The starting design was an antibody Fv modelled against a PIN domain-containing protein from the DPANN group.

Target: MTSYYVDTCIYLNLWKKEVDESGNKLWESAKNFFEKAENEEAIIYYSGFLLKELIFLLTTEEYLQKKELFDSSLNFKKTILSKEEYELAKSISKANKQLSFYDVIHILLAKKTNSILVTRDRILIQLSKDYSVEARKPEDL

Starting design: VH: EVQLEESGGGLVTPGGSLRLSCAASGYTVSYGKFSWVRQTPEKRLEWVAFINTILGYTSYPDTVKGRFTISRDDAKNTLYLQMSSLQSEDTAMYYCTRHKGKVDVYWGRGTTLTVSS VL: QAVVTQESALTTSPGETVTLTCRSSTGAVANVKSVNWVQEKPDHLFTGLIGATDKRQAGVPVRFSGSLIGGKAALTITGAQTEDEAIYFCALQYSTHWVFGGGTKLTVL

Predicted starting complex, target first:
Amino acid sequence: MTSYYVDTCIYLNLWKKEVDESGNKLWESAKNFFEKAENEEAIIYYSGFLLKELIFLLTTEEYLQKKELFDSSLNFKKTILSKEEYELAKSISKANKQLSFYDVIHILLAKKTNSILVTRDRILIQLSKDYSVEARKPEDL
Amino acid sequence: EVQLEESGGGLVTPGGSLRLSCAASGYTVSYGKFSWVRQTPEKRLEWVAFINTILGYTSYPDTVKGRFTISRDDAKNTLYLQMSSLQSEDTAMYYCTRHKGKVDVYWGRGTTLTVSS
Amino acid sequence: QAVVTQESALTTSPGETVTLTCRSSTGAVANVKSVNWVQEKPDHLFTGLIGATDKRQAGVPVRFSGSLIGGKAALTITGAQTEDEAIYFCALQYSTHWVFGGGTKLTVL
């Protein structure tokens, strides 16, 4: 059974209809990934920290509408960061300025759930290997 | 309060087309998961269309794929089932359904399609 | 493709406890994500009763409960009432689709 932990940027690719500089439809790649994952009955993990990022990046109305995805979908499962993992994330974030605190949390939660971290951030993809976490773009899955 | 009201059923000859409507109230169709389910004259329930309006994709069983299309009109807060190439086996009562949370599923009252010559 | 099997008919009496079962051809029902139970009453009235295998839908009387018994899903009505005479469908709920059982007609005499 395959499981994924999906980074905030992938949800935004879809919901904001994002297109890159070369004209590639990032929203379409995200949609195709989610469709594939649901057809496989794969588990898609999320966290309270991912939800907090969405609260910052969406209007309140948008957030409440999109949160229904997590609340009503059988294949979306919440994973929780322990107090110890939280303190570890703080330490790693202070030691590695290339990764934000939330990026480190996403890595740790993908590791905890044995999930593929789905992201478009090249630095996050590179540095996830240092924590034994496979990270891939939606189109590479 | 969640309510779903289907309409647009009727009598159609084989090979014909028809569009069913499902008017929603108490929530918006632009963010949710919805299905069309039919009950045949033999009282069997069959899923025939699914839409995830949050992720923006649809799904169909092989028996209706290519003939049935689920869609929505956000301004009218309405779901549709466009049906074409109808055959006698498509005769049924058609219901729209909505998932709320992981537990609750709400059903409309249904609309009848009869495919007969 | 999964085939979902239910008893075709059961008879009970007011005040009795009755259990309806739901079996999948693809193995133990515990291996599916969710089992739903739906009640059909006259005039094509469908009401969801149980979702997520064992959780009552909002507004459903407490006499209805869902469980897993011996690799099957079960709907138990504790203290059946005459108004519980209906057809009961179980459904295996997947991320994008449903597989329905054939329904059980419950008679309450």

Numbering runs sequentially along each chain. H: and L: mark the binder's heavy and light chains, and target residues carry no prefix. All structures and binding effects described here were computed, not measured.

CDR-H2 lay against the target's helices, with H:I54 and H:L55 among W15, F34 and L69. H:Y31 of CDR-H1 met Q65, while H:K102 of CDR-H3 ran along D71, S72 and L74. The light chain gathered around E38, E41 and L74.

The first variant combined H:I54A and H:Y57Q in CDR-H2. The isoleucine had nestled against W15, K66, E68 and L69, its backbone hydrogen-bonding to W15, and the tyrosine had rested on E35. Per the model, the pair probably lowered affinity sharply relative to the start. No reliable pose emerged. Lost hydrophobic contact was a plausible cause, but the changes could not be separated.

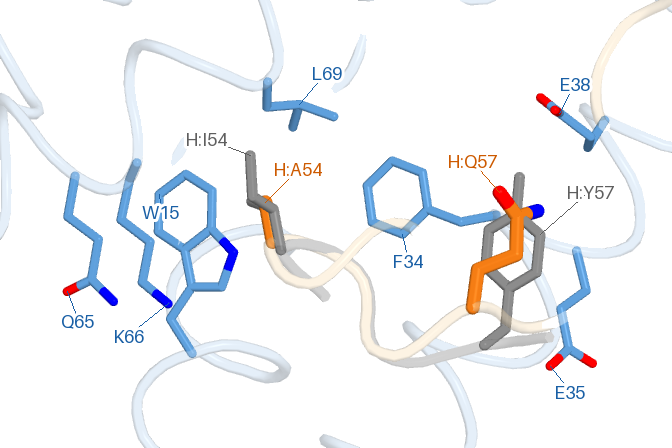
H:I54A and H:Y57Q near W15, E35 and L69, with old side chains gray, new ones orange and target residues blue. The close-ups each come from a single predicted structure, whose polar contacts are dashed; the text goes by what most predictions agree on, which may be fewer bonds.

Next came H:G56E in CDR-H2, H:H99P in CDR-H3 and L:H97Y in CDR-L3, whose original residues respectively grazed K31, grazed E68 and made no steady contact. For binding, the combination was predicted to be beneficial, and it became the best design so far. H:E56 formed a salt bridge with K17 and H:L55 reached F76, while H:P99 had no lasting contact and L:Y97 only brushed E41. The new charge pair was the likeliest explanation, though it was not isolated.

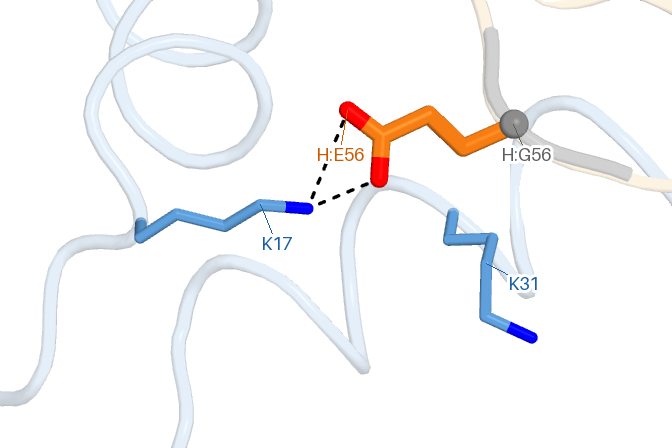
H:G56E beside K17 and K31.

H:Y31W, H:N52F and H:Y57F followed. H:Y31 had leaned on Q65, H:N52 had skimmed E38 and L69, and H:Y57 now lay against E35 and E38, hydrogen-bonding to the latter. In this variant, the predicted association was far weaker than in the best design so far. Its placement was uncertain. Added bulk or the missing hydroxyl could have been responsible.

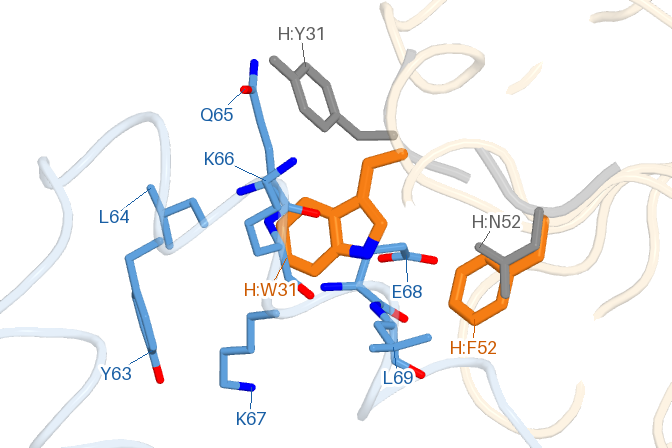
H:Y31W and H:N52F laid onto the earlier design's pose, near Q65, E68 and L69.

Another variant joined H:I54A, at the W15 and L69 patch, with H:P99R and H:D104Y, at CDR-H3 positions lacking steady target contact. In silico, affinity declined steeply relative to the best design so far. The model could not settle on a pose. Shortening the isoleucine was again suspect, although the other changes might have reshaped CDR-H3.

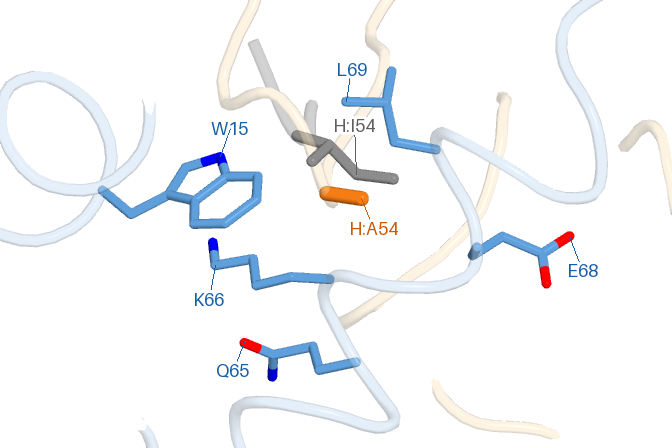
H:I54A facing W15, K66, E68 and L69.

H:Y57T alone replaced the tyrosine that touched E35 and hydrogen-bonded to E38. This mutant was expected to bind more avidly than the best design so far, and took its place. Threonine kept the E35 contact and the E38 bond. H:K33 gained a hydrogen bond to the S72 backbone, while H:K102 and L:K33 lost bonds to the backbones of S73 and E41. A compact side chain apparently offered the acid a hydroxyl with less crowding.

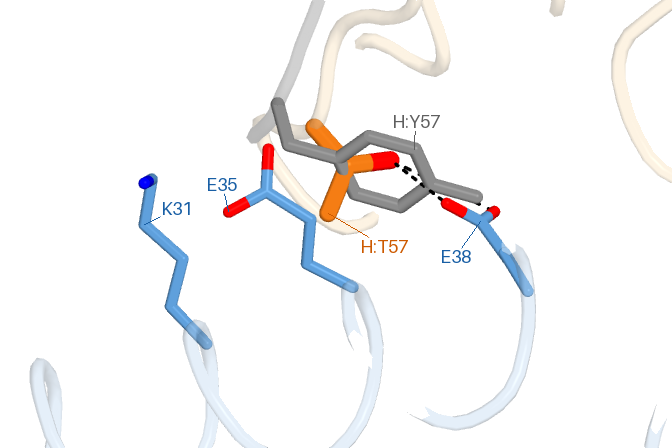
H:Y57T beside E35 and E38.

H:I54V was then combined with L:Y94L and L:T96E in CDR-L3. The original residues had touched the W15 and L69 patch, E41 and E38, respectively. Per the model, the set probably cut affinity severely against the best design so far. No trustworthy pose was found. Valine may have underfilled the patch, or the new glutamate may have repelled E38.

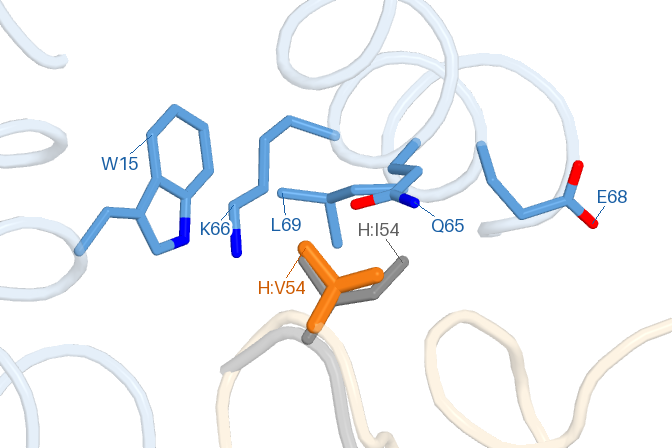
H:I54V near W15, K66 and L69.

H:Y31R exchanged the tyrosine that lay against Q65 and hydrogen-bonded to it. As far as predicted binding went, the change was about neutral, and it was not kept. Arginine still touched Q65, and neighbouring H:S30 took over the hydrogen bonding, which suggested the ring was dispensable.

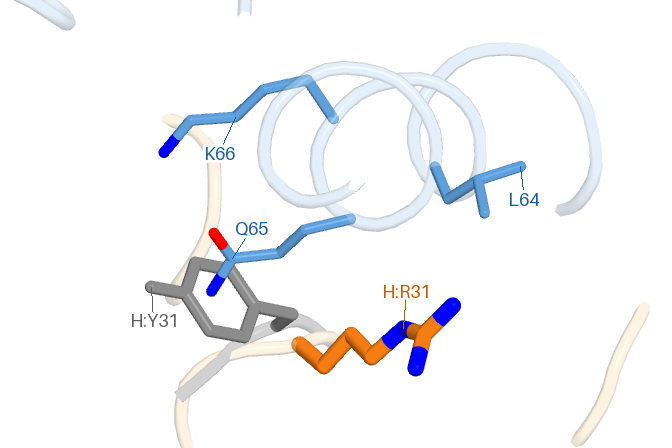
H:Y31R beside Q65.

H:I54A was also tried with H:P99E and L:T96P. The isoleucine had covered W15 and L69, the proline had no steady partner, and the threonine had met E38. The computed association was much weaker than in the best design so far, with no dependable pose. This again pointed toward position H:54, although a new proline could also have distorted CDR-L3.

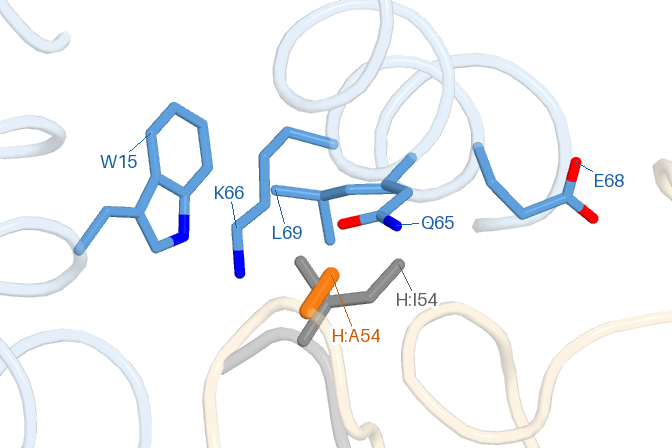
H:I54A opposite W15, E68 and L69.

H:Y31W, H:L55I and H:E56Q together altered the contact with Q65, the leucine set against F34, L69 and F76, and the salt bridge to K17. In silico, affinity fell far below that of the best design so far. Tryptophan touched Q65 and E68 without a hydrogen bond. Isoleucine kept F34 and L69 but traded F76 for L14 and E38, and glutamine barely reached K17. The lost charge pair and altered hydrophobic fit may both have mattered.

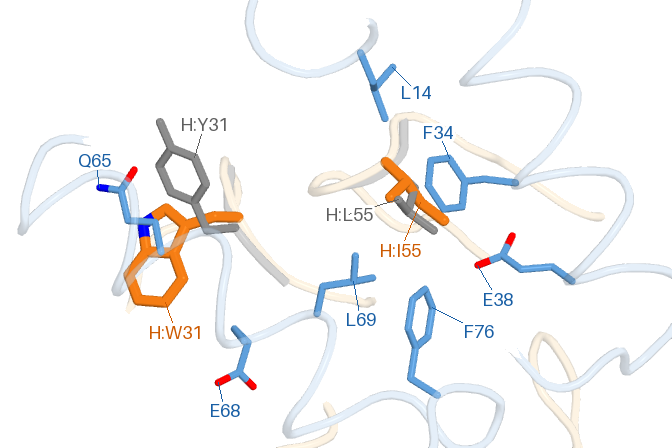
H:L55I and H:Y31W near F34, Q65, L69 and F76.

L:Y97H restored the original histidine where tyrosine only brushed E41. This mutant was expected to bind about as well as the best design so far, and the tyrosine stayed. Histidine touched E41 just as lightly, suggesting that L:H97Y had contributed little to the earlier gain.

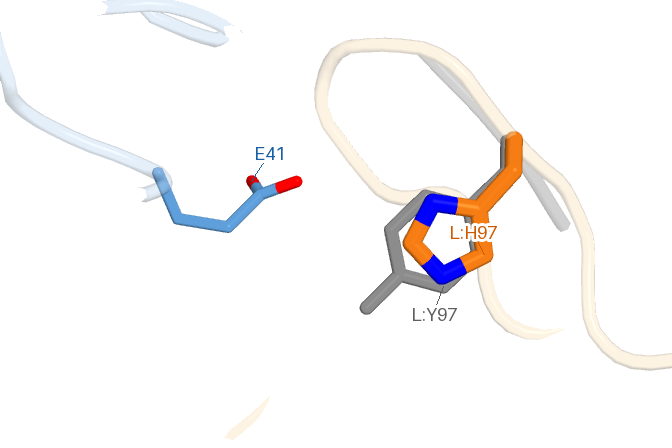
L:Y97H near E41.

H:N52E put an acid in place of the CDR-H2 asparagine that skimmed E38 and L69. Per the model, it probably lowered affinity greatly against the best design so far. Glutamate pressed against L69, and H:Y31 reached E68, but bonds from H:K33 to S72, H:K102 to F76 and L:K33 to E41 disappeared. A negative charge between a leucine and an acid likely unsettled the wider interface.

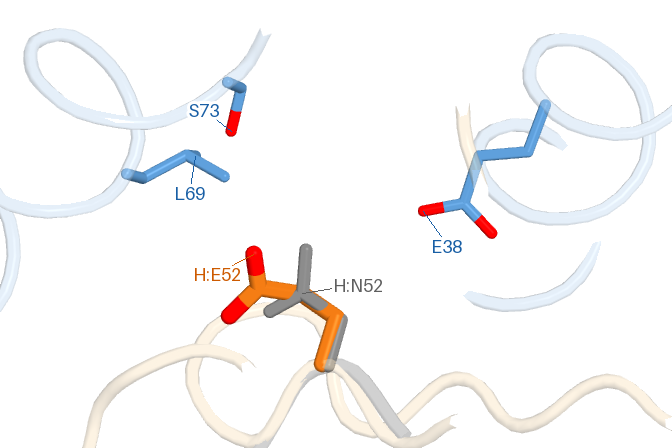
H:N52E near E38, L69 and S73.

H:K33R, H:I54A and H:T57F came next. The CDR-H1 lysine had hydrogen-bonded to S72 and S73, the isoleucine had spanned W15, K66, E68 and L69, and the threonine had bonded to E38. For binding, the set was predicted to be strongly detrimental relative to the best design so far. Arginine merely touched S73, and phenylalanine met E35 and E38 without a hydrogen bond. Alanine kept its backbone bond to W15, but otherwise touched only L69. New contacts elsewhere apparently could not offset these losses.

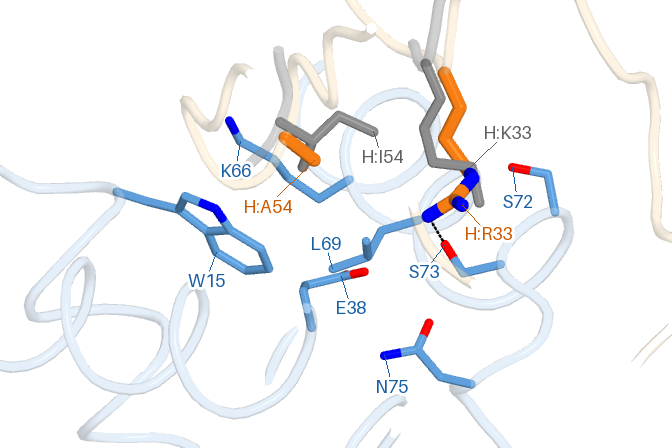
H:I54A and H:K33R near W15, L69, S72 and S73.

H:L55E was grouped with L:Y94I and L:S95R. The leucine had sat against F34, L69 and F76, the tyrosine against E41, and the serine had hydrogen-bonded to E41 and touched N75. The modelled association was far weaker than in the best design so far, and its geometry remained unresolved. Placing a carboxylate among hydrophobic residues was probably costly, though the light-chain changes may have shared the blame.

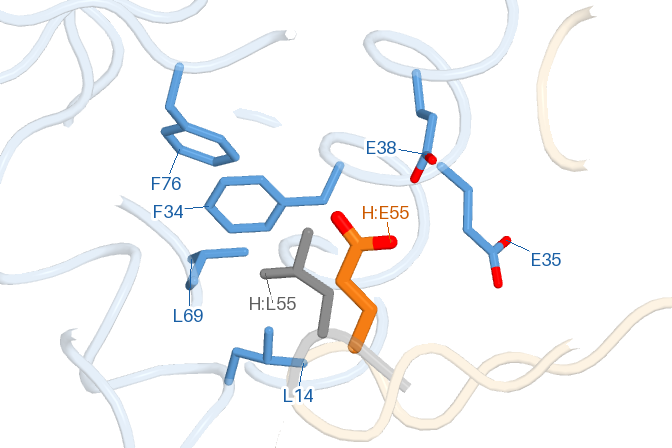
H:L55E near F34, L69 and F76.

H:F50G removed a CDR-H2 ring that only grazed E38. In silico, affinity declined relative to the best design so far. Glycine made no steady contact. H:K33 lost its bonds to S72 and S73 and L:K33 its salt bridge to E41, although CDR-H3 gained bonds to those serines. So faint a contact hardly explained the drop; the ring may have supported neighbouring loops.

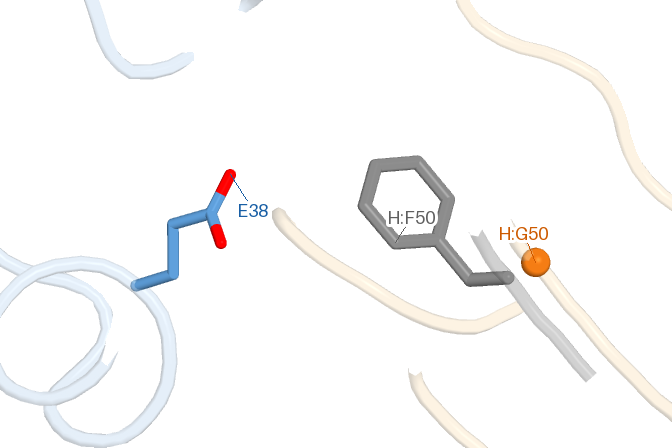
H:F50G near E38.

H:N52D, L:Y94H and L:S95R changed the asparagine near E38 and L69, the tyrosine against E41, and the serine bonded to E41. This mutant was expected to bind far less avidly than the best design so far. Arginine formed a salt bridge with E41, but histidine lost contact and aspartate sat close to the like-charged E38. The same outlying bonds vanished as with H:N52E, supporting the inference that an acid was unwelcome there.

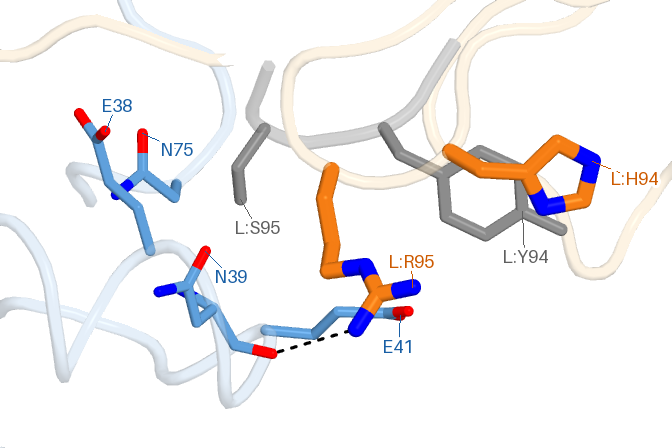
L:S95R and L:Y94H near E38, E41 and N75.

H:Y31S and H:K33L replaced the CDR-H1 residues that hydrogen-bonded to Q65 and to S72 and S73. Per the model, the pair probably boosted affinity over the best design so far, and both were carried forward. Serine bonded to the Q65 backbone and leucine rested against S73. H:G101 and H:K102 gained bonds to S72 and the F70 backbone, while L:K33 lost its salt bridge. Smaller side chains may have let CDR-H3 seat better, but neither change was tested alone.

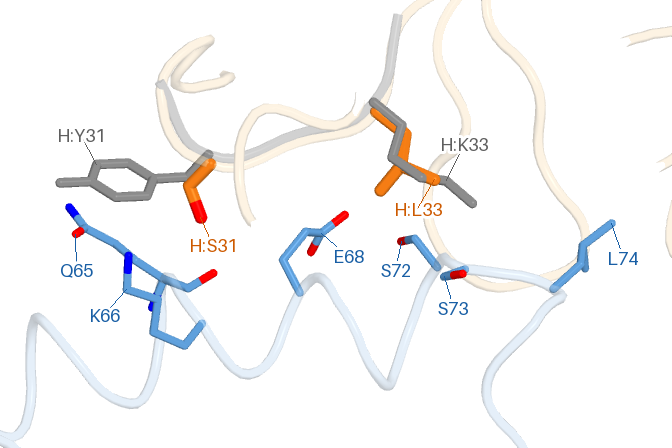
H:Y31S and H:K33L near Q65, S72 and S73.

H:T57V and H:G101H altered the threonine bonded to E38 and the glycine whose backbone bonded to S72. As far as predicted binding went, the pair was detrimental against the best design so far. Histidine kept the backbone bond. Valine touched F34, E35 and E38 but could not hydrogen-bond through its side chain, and H:N52 bonded to E38 instead. The missing hydroxyl was a plausible cause, as was strain from replacing glycine.

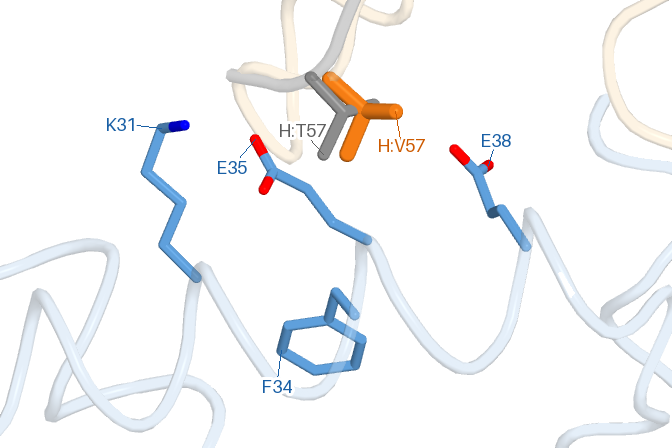
H:T57V near F34, E35 and E38.

The best design overall carried H:Y31S, H:K33L, H:G56E, H:Y57T, H:H99P and L:H97Y. It was predicted to bind far better than the start, with a confidently modelled interface.

Final design: VH: EVQLEESGGGLVTPGGSLRLSCAASGYTVSSGLFSWVRQTPEKRLEWVAFINTILETTSYPDTVKGRFTISRDDAKNTLYLQMSSLQSEDTAMYYCTRPKGKVDVYWGRGTTLTVSS VL: QAVVTQESALTTSPGETVTLTCRSSTGAVANVKSVNWVQEKPDHLFTGLIGATDKRQAGVPVRFSGSLIGGKAALTITGAQTEDEAIYFCALQYSTYWVFGGGTKLTVL

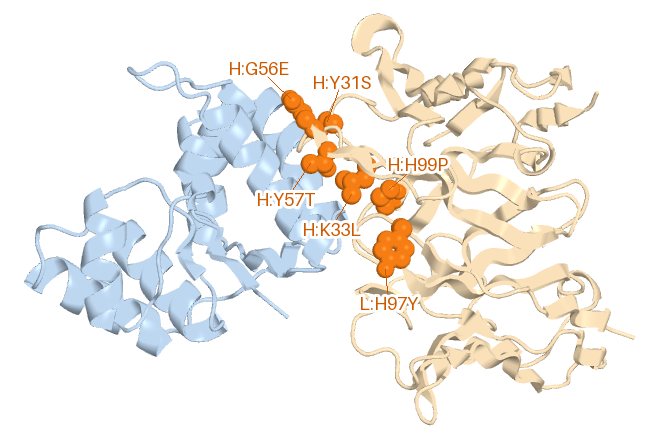
The whole final complex, with the target pale blue, the binder pale orange and side chains that differ from the start as orange spheres.

The predictions favored a hydrophobic centre, with H:I54 against W15 and L69 and H:L55 against F34, L69 and F76. Every variant altering either fared far worse, though always alongside other changes. Around that centre they favored an acid at H:56 for K17, a small hydroxyl-bearing residue at H:57 for E38 and, as a pair, serine at H:31 and leucine at H:33. H:G101 and H:K102 held the stretch from F70 to F76, largely through its backbone, while L:K33, L:Y94 and L:S95 surrounded E41. Position L:97 accepted either histidine or tyrosine. The clearest things to avoid were an acid at H:52 and loss of the H:F50 ring, followed, with less certainty, by shrinking H:I54, charging H:L55 or removing the hydroxyl at H:57.